This site posed a problem of mixed chemistry. It presented aromatic and aliphatic side chains that favor burial, close to charged groups and exposed backbone that need water or a polar partner. The target was a DUF739 domain-containing protein from Veillonellaceae, possibly just one domain of it, and the binder was a nanobody of 124 residues.

Target sequence: MPFTFDYRLLHCFIAKHFQSQAQFAQFLGISPQELKDRLDNEVPFTQREIDLTVCYATNKILTADQIVKLFFTHAVKKVDE

Starting nanobody: QVQLQESGGGLVQTGGSLRLSCKASGRTSSIKEMAWSRQAPGKQREFVASILKIGDPTYYSGSVKGRFTVSRDNAKETVYLQMNDLKPEDSAVYYCAALVVERRGGLYNPDYYWGRGTQVTVSS

Computed backbone of the complex, before any changes:
Amino acid sequence: MPFTFDYRLLHCFIAKHFQSQAQFAQFLGISPQELKDRLDNEVPFTQREIDLTVCYATNKILTADQIVKLFFTHAVKKVDE
Amino acid sequence: QVQLQESGGGLVQTGGSLRLSCKASGRTSSIKEMAWSRQAPGKQREFVASILKIGDPTYYSGSVKGRFTVSRDNAKETVYLQMNDLKPEDSAVYYCAALVVERRGGLYNPDYYWGRGTQVTVSS
Repeated sequence: MPFTFDYRLLHCFIAKHFQSQAQFAQFLGISPQELKDRLDNEVPFTQREIDLTVCYATNKILTADQIVKLFFTHAVKKVDE
Repeated sequence: QVQLQESGGGLVQTGGSLRLSCKASGRTSSIKEMAWSRQAPGKQREFVASILKIGDPTYYSGSVKGRFTVSRDNAKETVYLQMNDLKPEDSAVYYCAALVVERRGGLYNPDYYWGRGTQVTVSS
């Protein structure tokens, strides 16, 4: 596994703006299992999925800082442990 | 509240081209994304291409990138899928979809509206 991301803030964002992970999956146009795979770092979010969230998940376009916090917060993986 | 009508499907030889059209009607001002998906027999429906309303950015699955082009004609409320260099694995029912997002009570309620689909068959 190369890089993993910490999605704790994205989980909070989903809870704040959608009824459920299933509703967020519907918003992205993917199945609930496909969303689970992304949140579990098995498969990365696509650029389309990130851009949908940026443009349409709130009433404003998300800032660069918000995008980094939601999608690109690195989970530090110990090397040579 | 949104109706979608696909056209342009058919039978074509490997290496050929087709252009699909999807005309939207109804409450089209609420559409945030127009997308193409496809479903081959016995397989799950998969994303093909889409275009967002804001700025017209386009997105493609890896399997079609470089061969397919999505575009939009705002005056006609129509999205197109130009499919070039077609391969047998592109054979599927192609569906047009529209994402509508409404906010109620502080929560977003996304809806996808789907067309009936158009068959594309690519022969060897």

All structures and outcomes here were computed rather than measured, with each effect drawn from a comparison of modelled interfaces. Residues are numbered sequentially along each chain, not by an antibody scheme. Each mutant was built on the current lead, initially the starting nanobody, and compared with it.

Upon the edit L52V in CDR2, the complex was predicted to form far less readily. The binder's Leu52 had rested against the target's Asp51, Leu52 and Tyr56, whereas the valine mutant could not be placed reliably. Valine is a carbon shorter and branches nearer the backbone, so it may have fallen short of this surface.

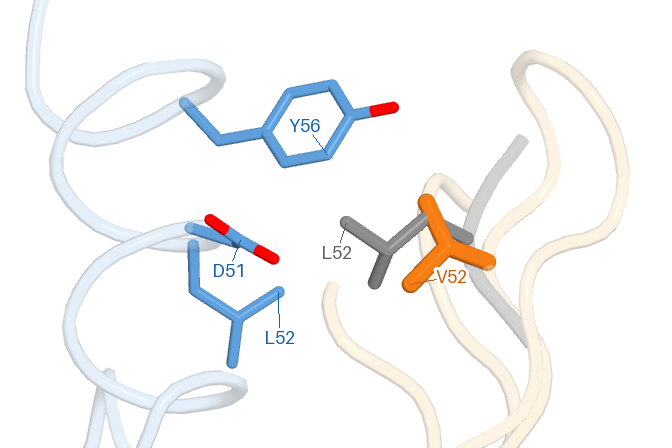
The L52V edit beside target Asp51, Leu52 and Tyr56, with the old side chain gray, the new one orange and target residues blue. Dashes in these pictures mark polar contacts in a single prediction; some don't hold up in repeat predictions, and the text doesn't count them.

Modelling E33F in CDR1 together with Y112E in CDR3 suggested much poorer binding, and yielded no trustworthy arrangement. The target's Arg48 had formed a salt bridge with the binder's Glu33 and a hydrogen bond with its Tyr112. Both partners were replaced at once, so the loss could not be assigned to either.

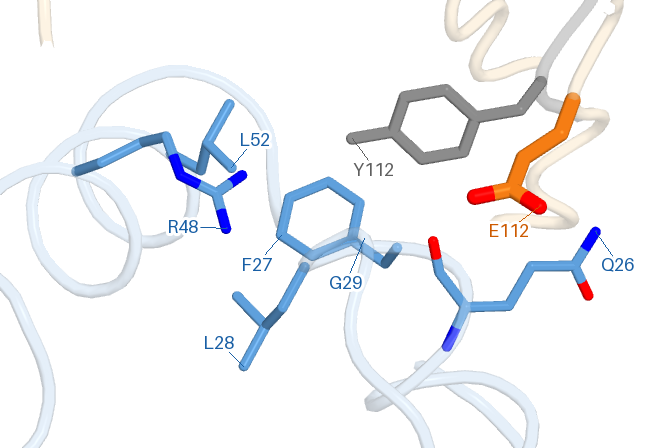
The Y112E edit near target Phe27, Gly29 and Arg48.

The next mutant combined L107F and Y112F in CDR3, and its predicted affinity decreased relative to the current lead. Phe107 kept leucine's contacts with the target's His17, Phe18 and Gln19 and added Lys16. Phe112 still lay against target Gly29 but lacked the hydroxyl to bond with Arg48. That missing bond was a plausible cost, though the pairing left it unproven.

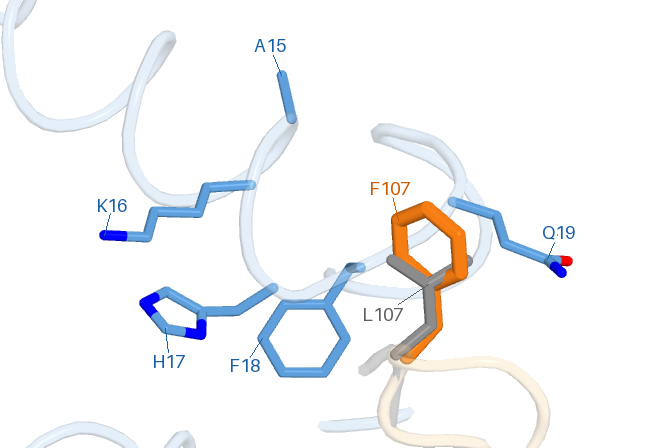
The L107F edit beside target Lys16, His17, Phe18 and Gln19.

For predicted binding, E33L alone was very harmful, leaving the binder without a convincing position. Leucine could in principle mimic the glutamate's packing on target Leu52, but not its salt bridge to Arg48. Together with the earlier phenylalanine, this suggested that hydrophobic bulk was no substitute for the charge.

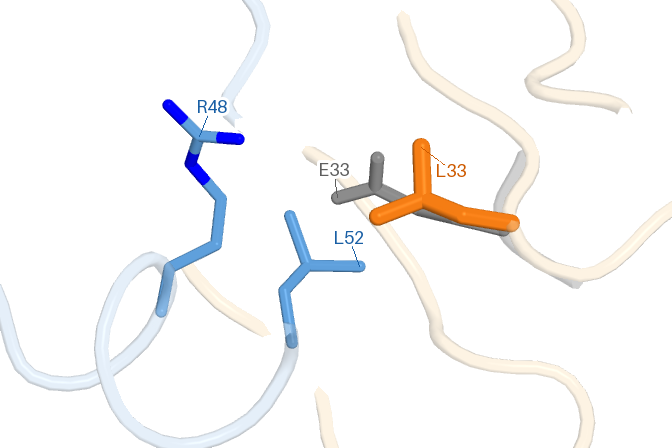
The E33L edit near target Arg48 and Leu52.

With K32I in CDR1, the binder was predicted to fall far behind the current lead, and its placement became uncertain. Lys32 had leaned on the target's Tyr56 and hydrogen-bonded to it through the backbone. Isoleucine has the same backbone groups, so its stiffer, branched side chain may have disturbed the loop or the fit against the ring.

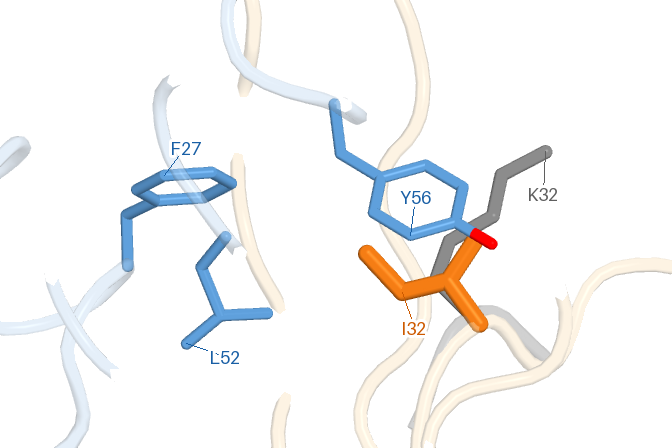
The K32I edit near target Phe27, Leu52 and Tyr56.

Upon P110L in CDR3, the modelled complex formed less readily. Proline had touched the target's Gln23, Gln26 and Phe27, with a backbone hydrogen bond to Gln26, and leucine kept only the packing on the last two. The binder's Leu107 and Tyr108 also lost their hold on target His17, which suggested that the bulkier residue had displaced the neighboring loop.

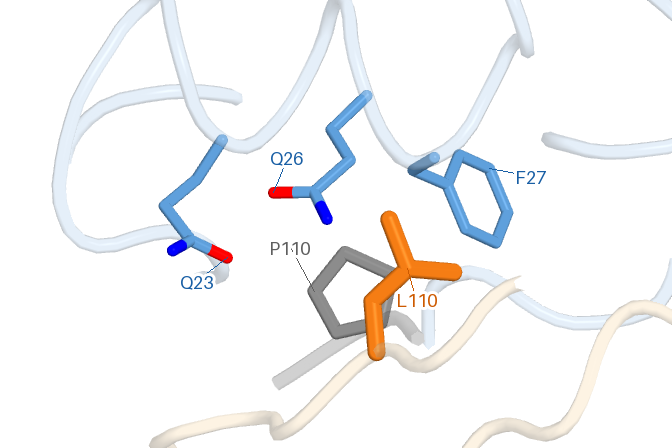
The P110L edit beside target Gln23, Gln26 and Phe27.

Evaluating L107S with P110A suggested better binding. Ser107 made no lasting contact where leucine had covered the target's His17, Phe18 and Gln19, while Ala110 preserved the backbone bond to Gln26 and the packing on Phe27. The binder's Arg103 reached target Thr58, and its Tyr108 gained Phe27 while losing contacts with His17, Thr58 and Asn59. Smaller side chains may have let the loop resettle, but neither edit could be credited alone. Both were carried forward in the current lead.

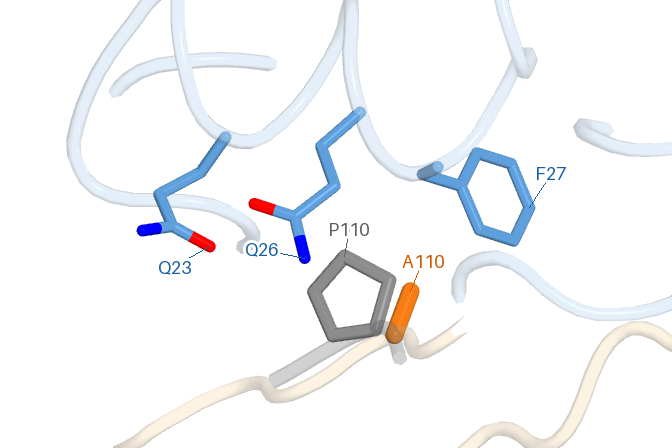
The P110A edit beside target Gln23, Gln26 and Phe27.

The following mutant carried Y112R, and its predicted affinity roughly matched that of the current lead. Tyrosine had hydrogen-bonded to the target's Arg48 and Phe27 backbone. Arginine bonded to the backbone of both Gln26 and Phe27, but brought a positive charge close to Arg48. The binder shifted, and the backbones of its Lys32 and Ile54 lost their bonds to target Tyr56. Gains and losses may have cancelled, and the edit was not kept.

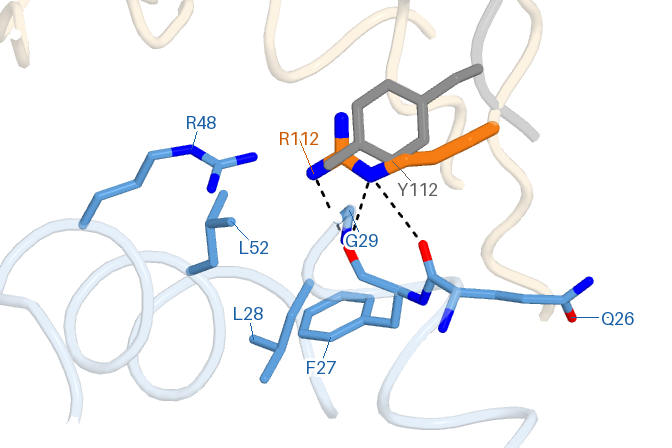
The Y112R edit among target Gln26, Phe27, Gly29 and Arg48.

In the model, Y108T in CDR3 was beneficial for binding. Tyrosine had spread across the target's Phe18, Phe27 and Ala57 and bonded to the backbone of Tyr56. Threonine kept the Phe18 contact, bonded to the Ala57 backbone and restored a backbone-to-backbone hydrogen bond with His17. The binder's Ser107 also found target Gln19. A compact polar residue apparently let the two backbones meet, and this mutant became the current lead.

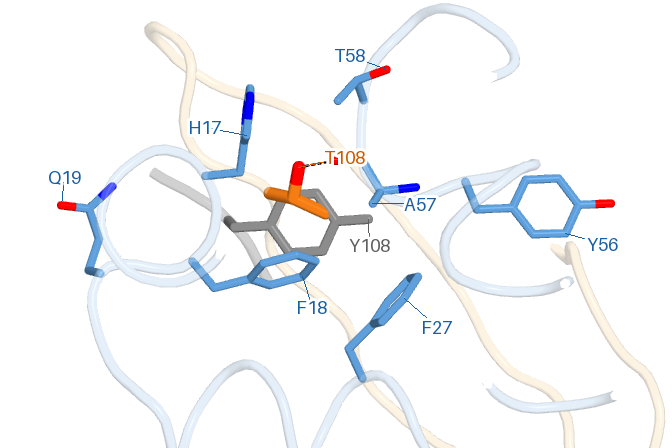
The Y108T edit among target His17, Phe18, Phe27 and Ala57.

With T108F and A110P in place, the binder was predicted to underperform the current lead. Phe108 covered the target's Phe18, Phe27 and Ala57 but gave up both of threonine's hydrogen bonds, while Pro110 regained Gln23. The binder's Ser107 lost target Gln19, and its Arg103 traded a bond to His17 for bonds to the Tyr56 and Thr58 backbone. Extra packing seemed not to repay the polar losses, although the two edits were not separated.

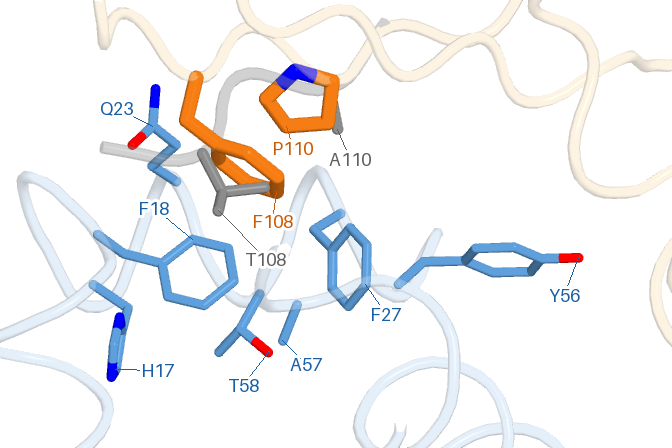
The T108F and A110P edits near target His17, Phe18, Gln23, Phe27 and Ala57.

Upon S107E and T108N together, the complex was expected to form less readily. Asn108 retained threonine's contacts and added a bond to the target's His17 backbone. Glu107, however, only grazed Lys16, His17 and Gln19, where serine had bonded to Gln19, and the binder's Arg103 lost its bond to His17. A carboxylate without a firm partner may have been costly, but the asparagine could not be cleared.

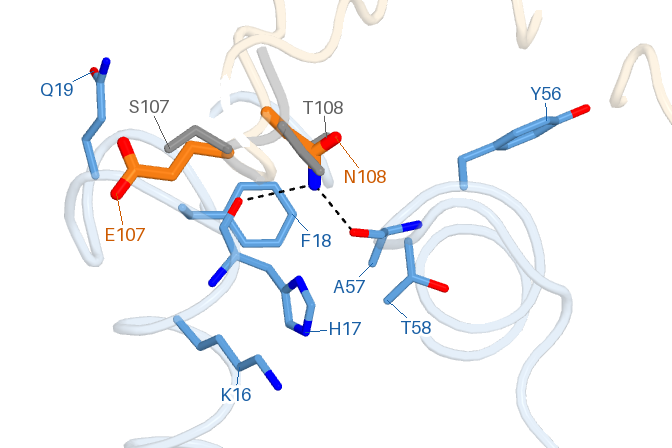
The S107E and T108N edits near target Lys16, His17, Gln19 and Ala57.

Modelling S107F alone suggested essentially unchanged binding. The ring exchanged serine's hydrogen bond for packing on the target's His17, Phe18 and Gln19, and the binder's Arg103 again let go of His17. The position evidently accepted either a small polar or a large aromatic residue in this setting, and serine stayed.

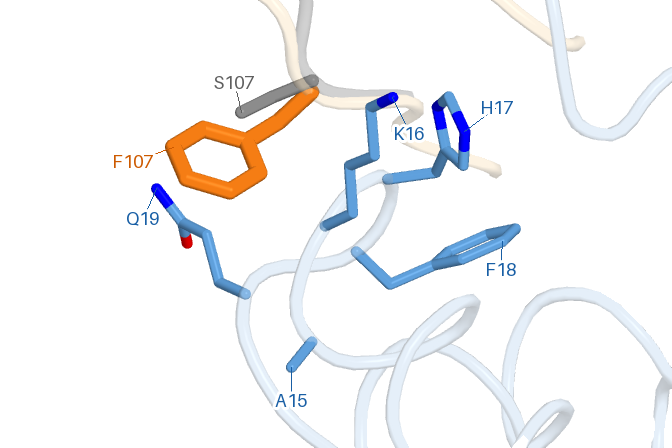
The S107F edit beside target His17, Phe18 and Gln19.

Another mutant introduced Y112W, and predicted affinity increased relative to the current lead. Tryptophan gave up tyrosine's bonds to the target's Arg48 and Phe27 backbone, bonding instead to the Gln26 backbone and lying across Gln26 and Gly29. The binder's Lys32 lost its backbone bond to target Tyr56. Glycine leaves a flat surface that probably suited the broad indole, which could donate a hydrogen bond without arginine's charge. The edit joined the current lead.

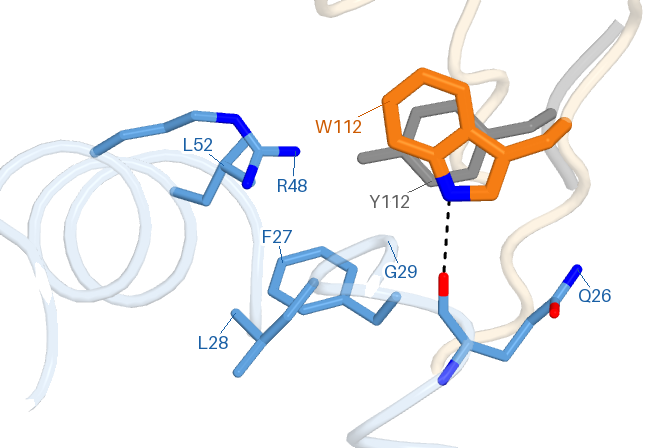
The Y112W edit among target Gln26, Phe27, Gly29 and Arg48.

For computed binding, R103L in CDR3 was of little consequence. Leucine kept arginine's packing on the target's Thr58 and Asn59 while dropping its hydrogen bonds to His17 and the Ala57 backbone. Those bonds apparently added little, perhaps because water could replace them. Arginine was retained.

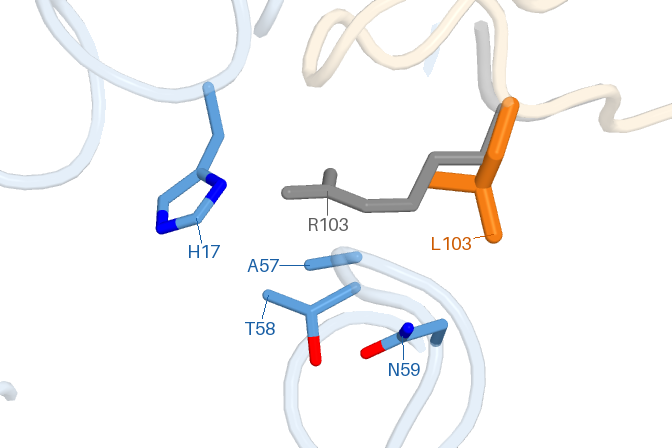
The R103L edit near target His17, Ala57, Thr58 and Asn59.

With I54V in CDR2 and L99E in CDR3, the binder was predicted to do far worse than the current lead, and no dependable complex emerged. Ile54 had packed against the target's Tyr56 and bonded to it through the backbone, while Leu99 had touched target Leu52. Trimming one hydrophobic contact or putting a charge into the other could each have been responsible.

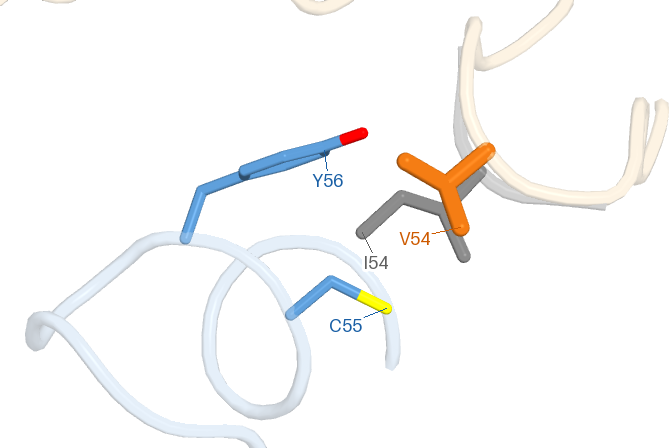
The I54V edit near target Cys55 and Tyr56, with the mutant laid onto the earlier design's pose.

Upon K53F in CDR2, the modelled complex formed about as readily as before. Lysine and phenylalanine both merely brushed the target's Tyr56, although the binder's Lys32 recovered its backbone bond to that residue. Position 53 seemed too peripheral for its chemistry to matter much, and the edit was left out.

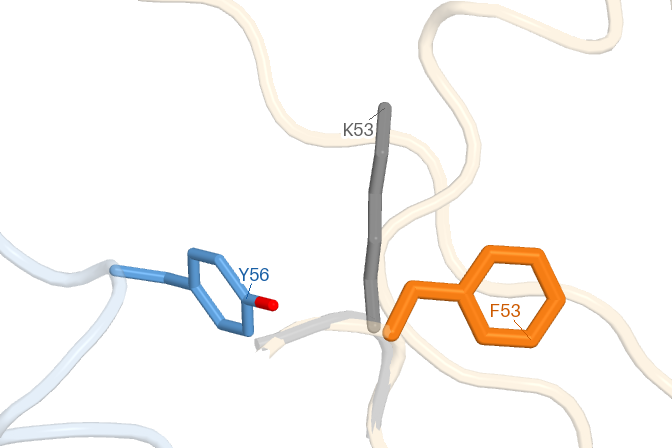
The K53F edit near target Tyr56.

The best design overall carried L107S, Y108T, P110A and Y112W, all in CDR3. It was predicted to bind far better than the starting nanobody, with a confidently modelled interface.

Final nanobody: QVQLQESGGGLVQTGGSLRLSCKASGRTSSIKEMAWSRQAPGKQREFVASILKIGDPTYYSGSVKGRFTVSRDNAKETVYLQMNDLKPEDSAVYYCAALVVERRGGSTNADWYWGRGTQVTVSS

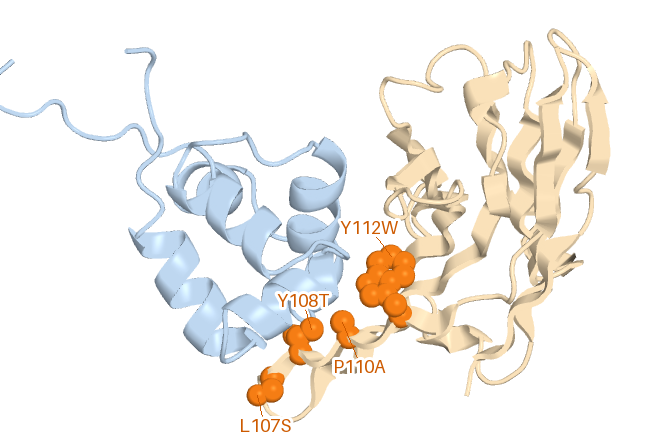
The final complex, with the target pale blue, the binder pale orange and the side chains that differ from the start as orange spheres.

For this target, the predictions favored preserving the grip on the helix bearing Arg48, Asp51, Leu52 and Tyr56. On the binder, that meant an acidic Glu33 facing the arginine, a full-length Leu52, and Lys32 against the tyrosine. Ile54 and Leu99 were best left hydrophobic and intact, though they were changed only together. The binder's Phe47, Tyr59 and Val101 also contributed contacts but went untested.

In CDR3, the predictions favored a compact, polar threonine at 108 near the target's His17 and Ala57 backbone, and a broad tryptophan at 112 over target Gln26 and Gly29. A small alanine at 110 suited target Phe27, on evidence from paired edits, while binder positions 53, 103 and 107 each tolerated a very different side chain. The changes to avoid were removing the binder's charge at 33, shortening 52, and placing isoleucine at 32 or leucine at 110, along with, less certainly, an aromatic ring at 108 or an acid at 99.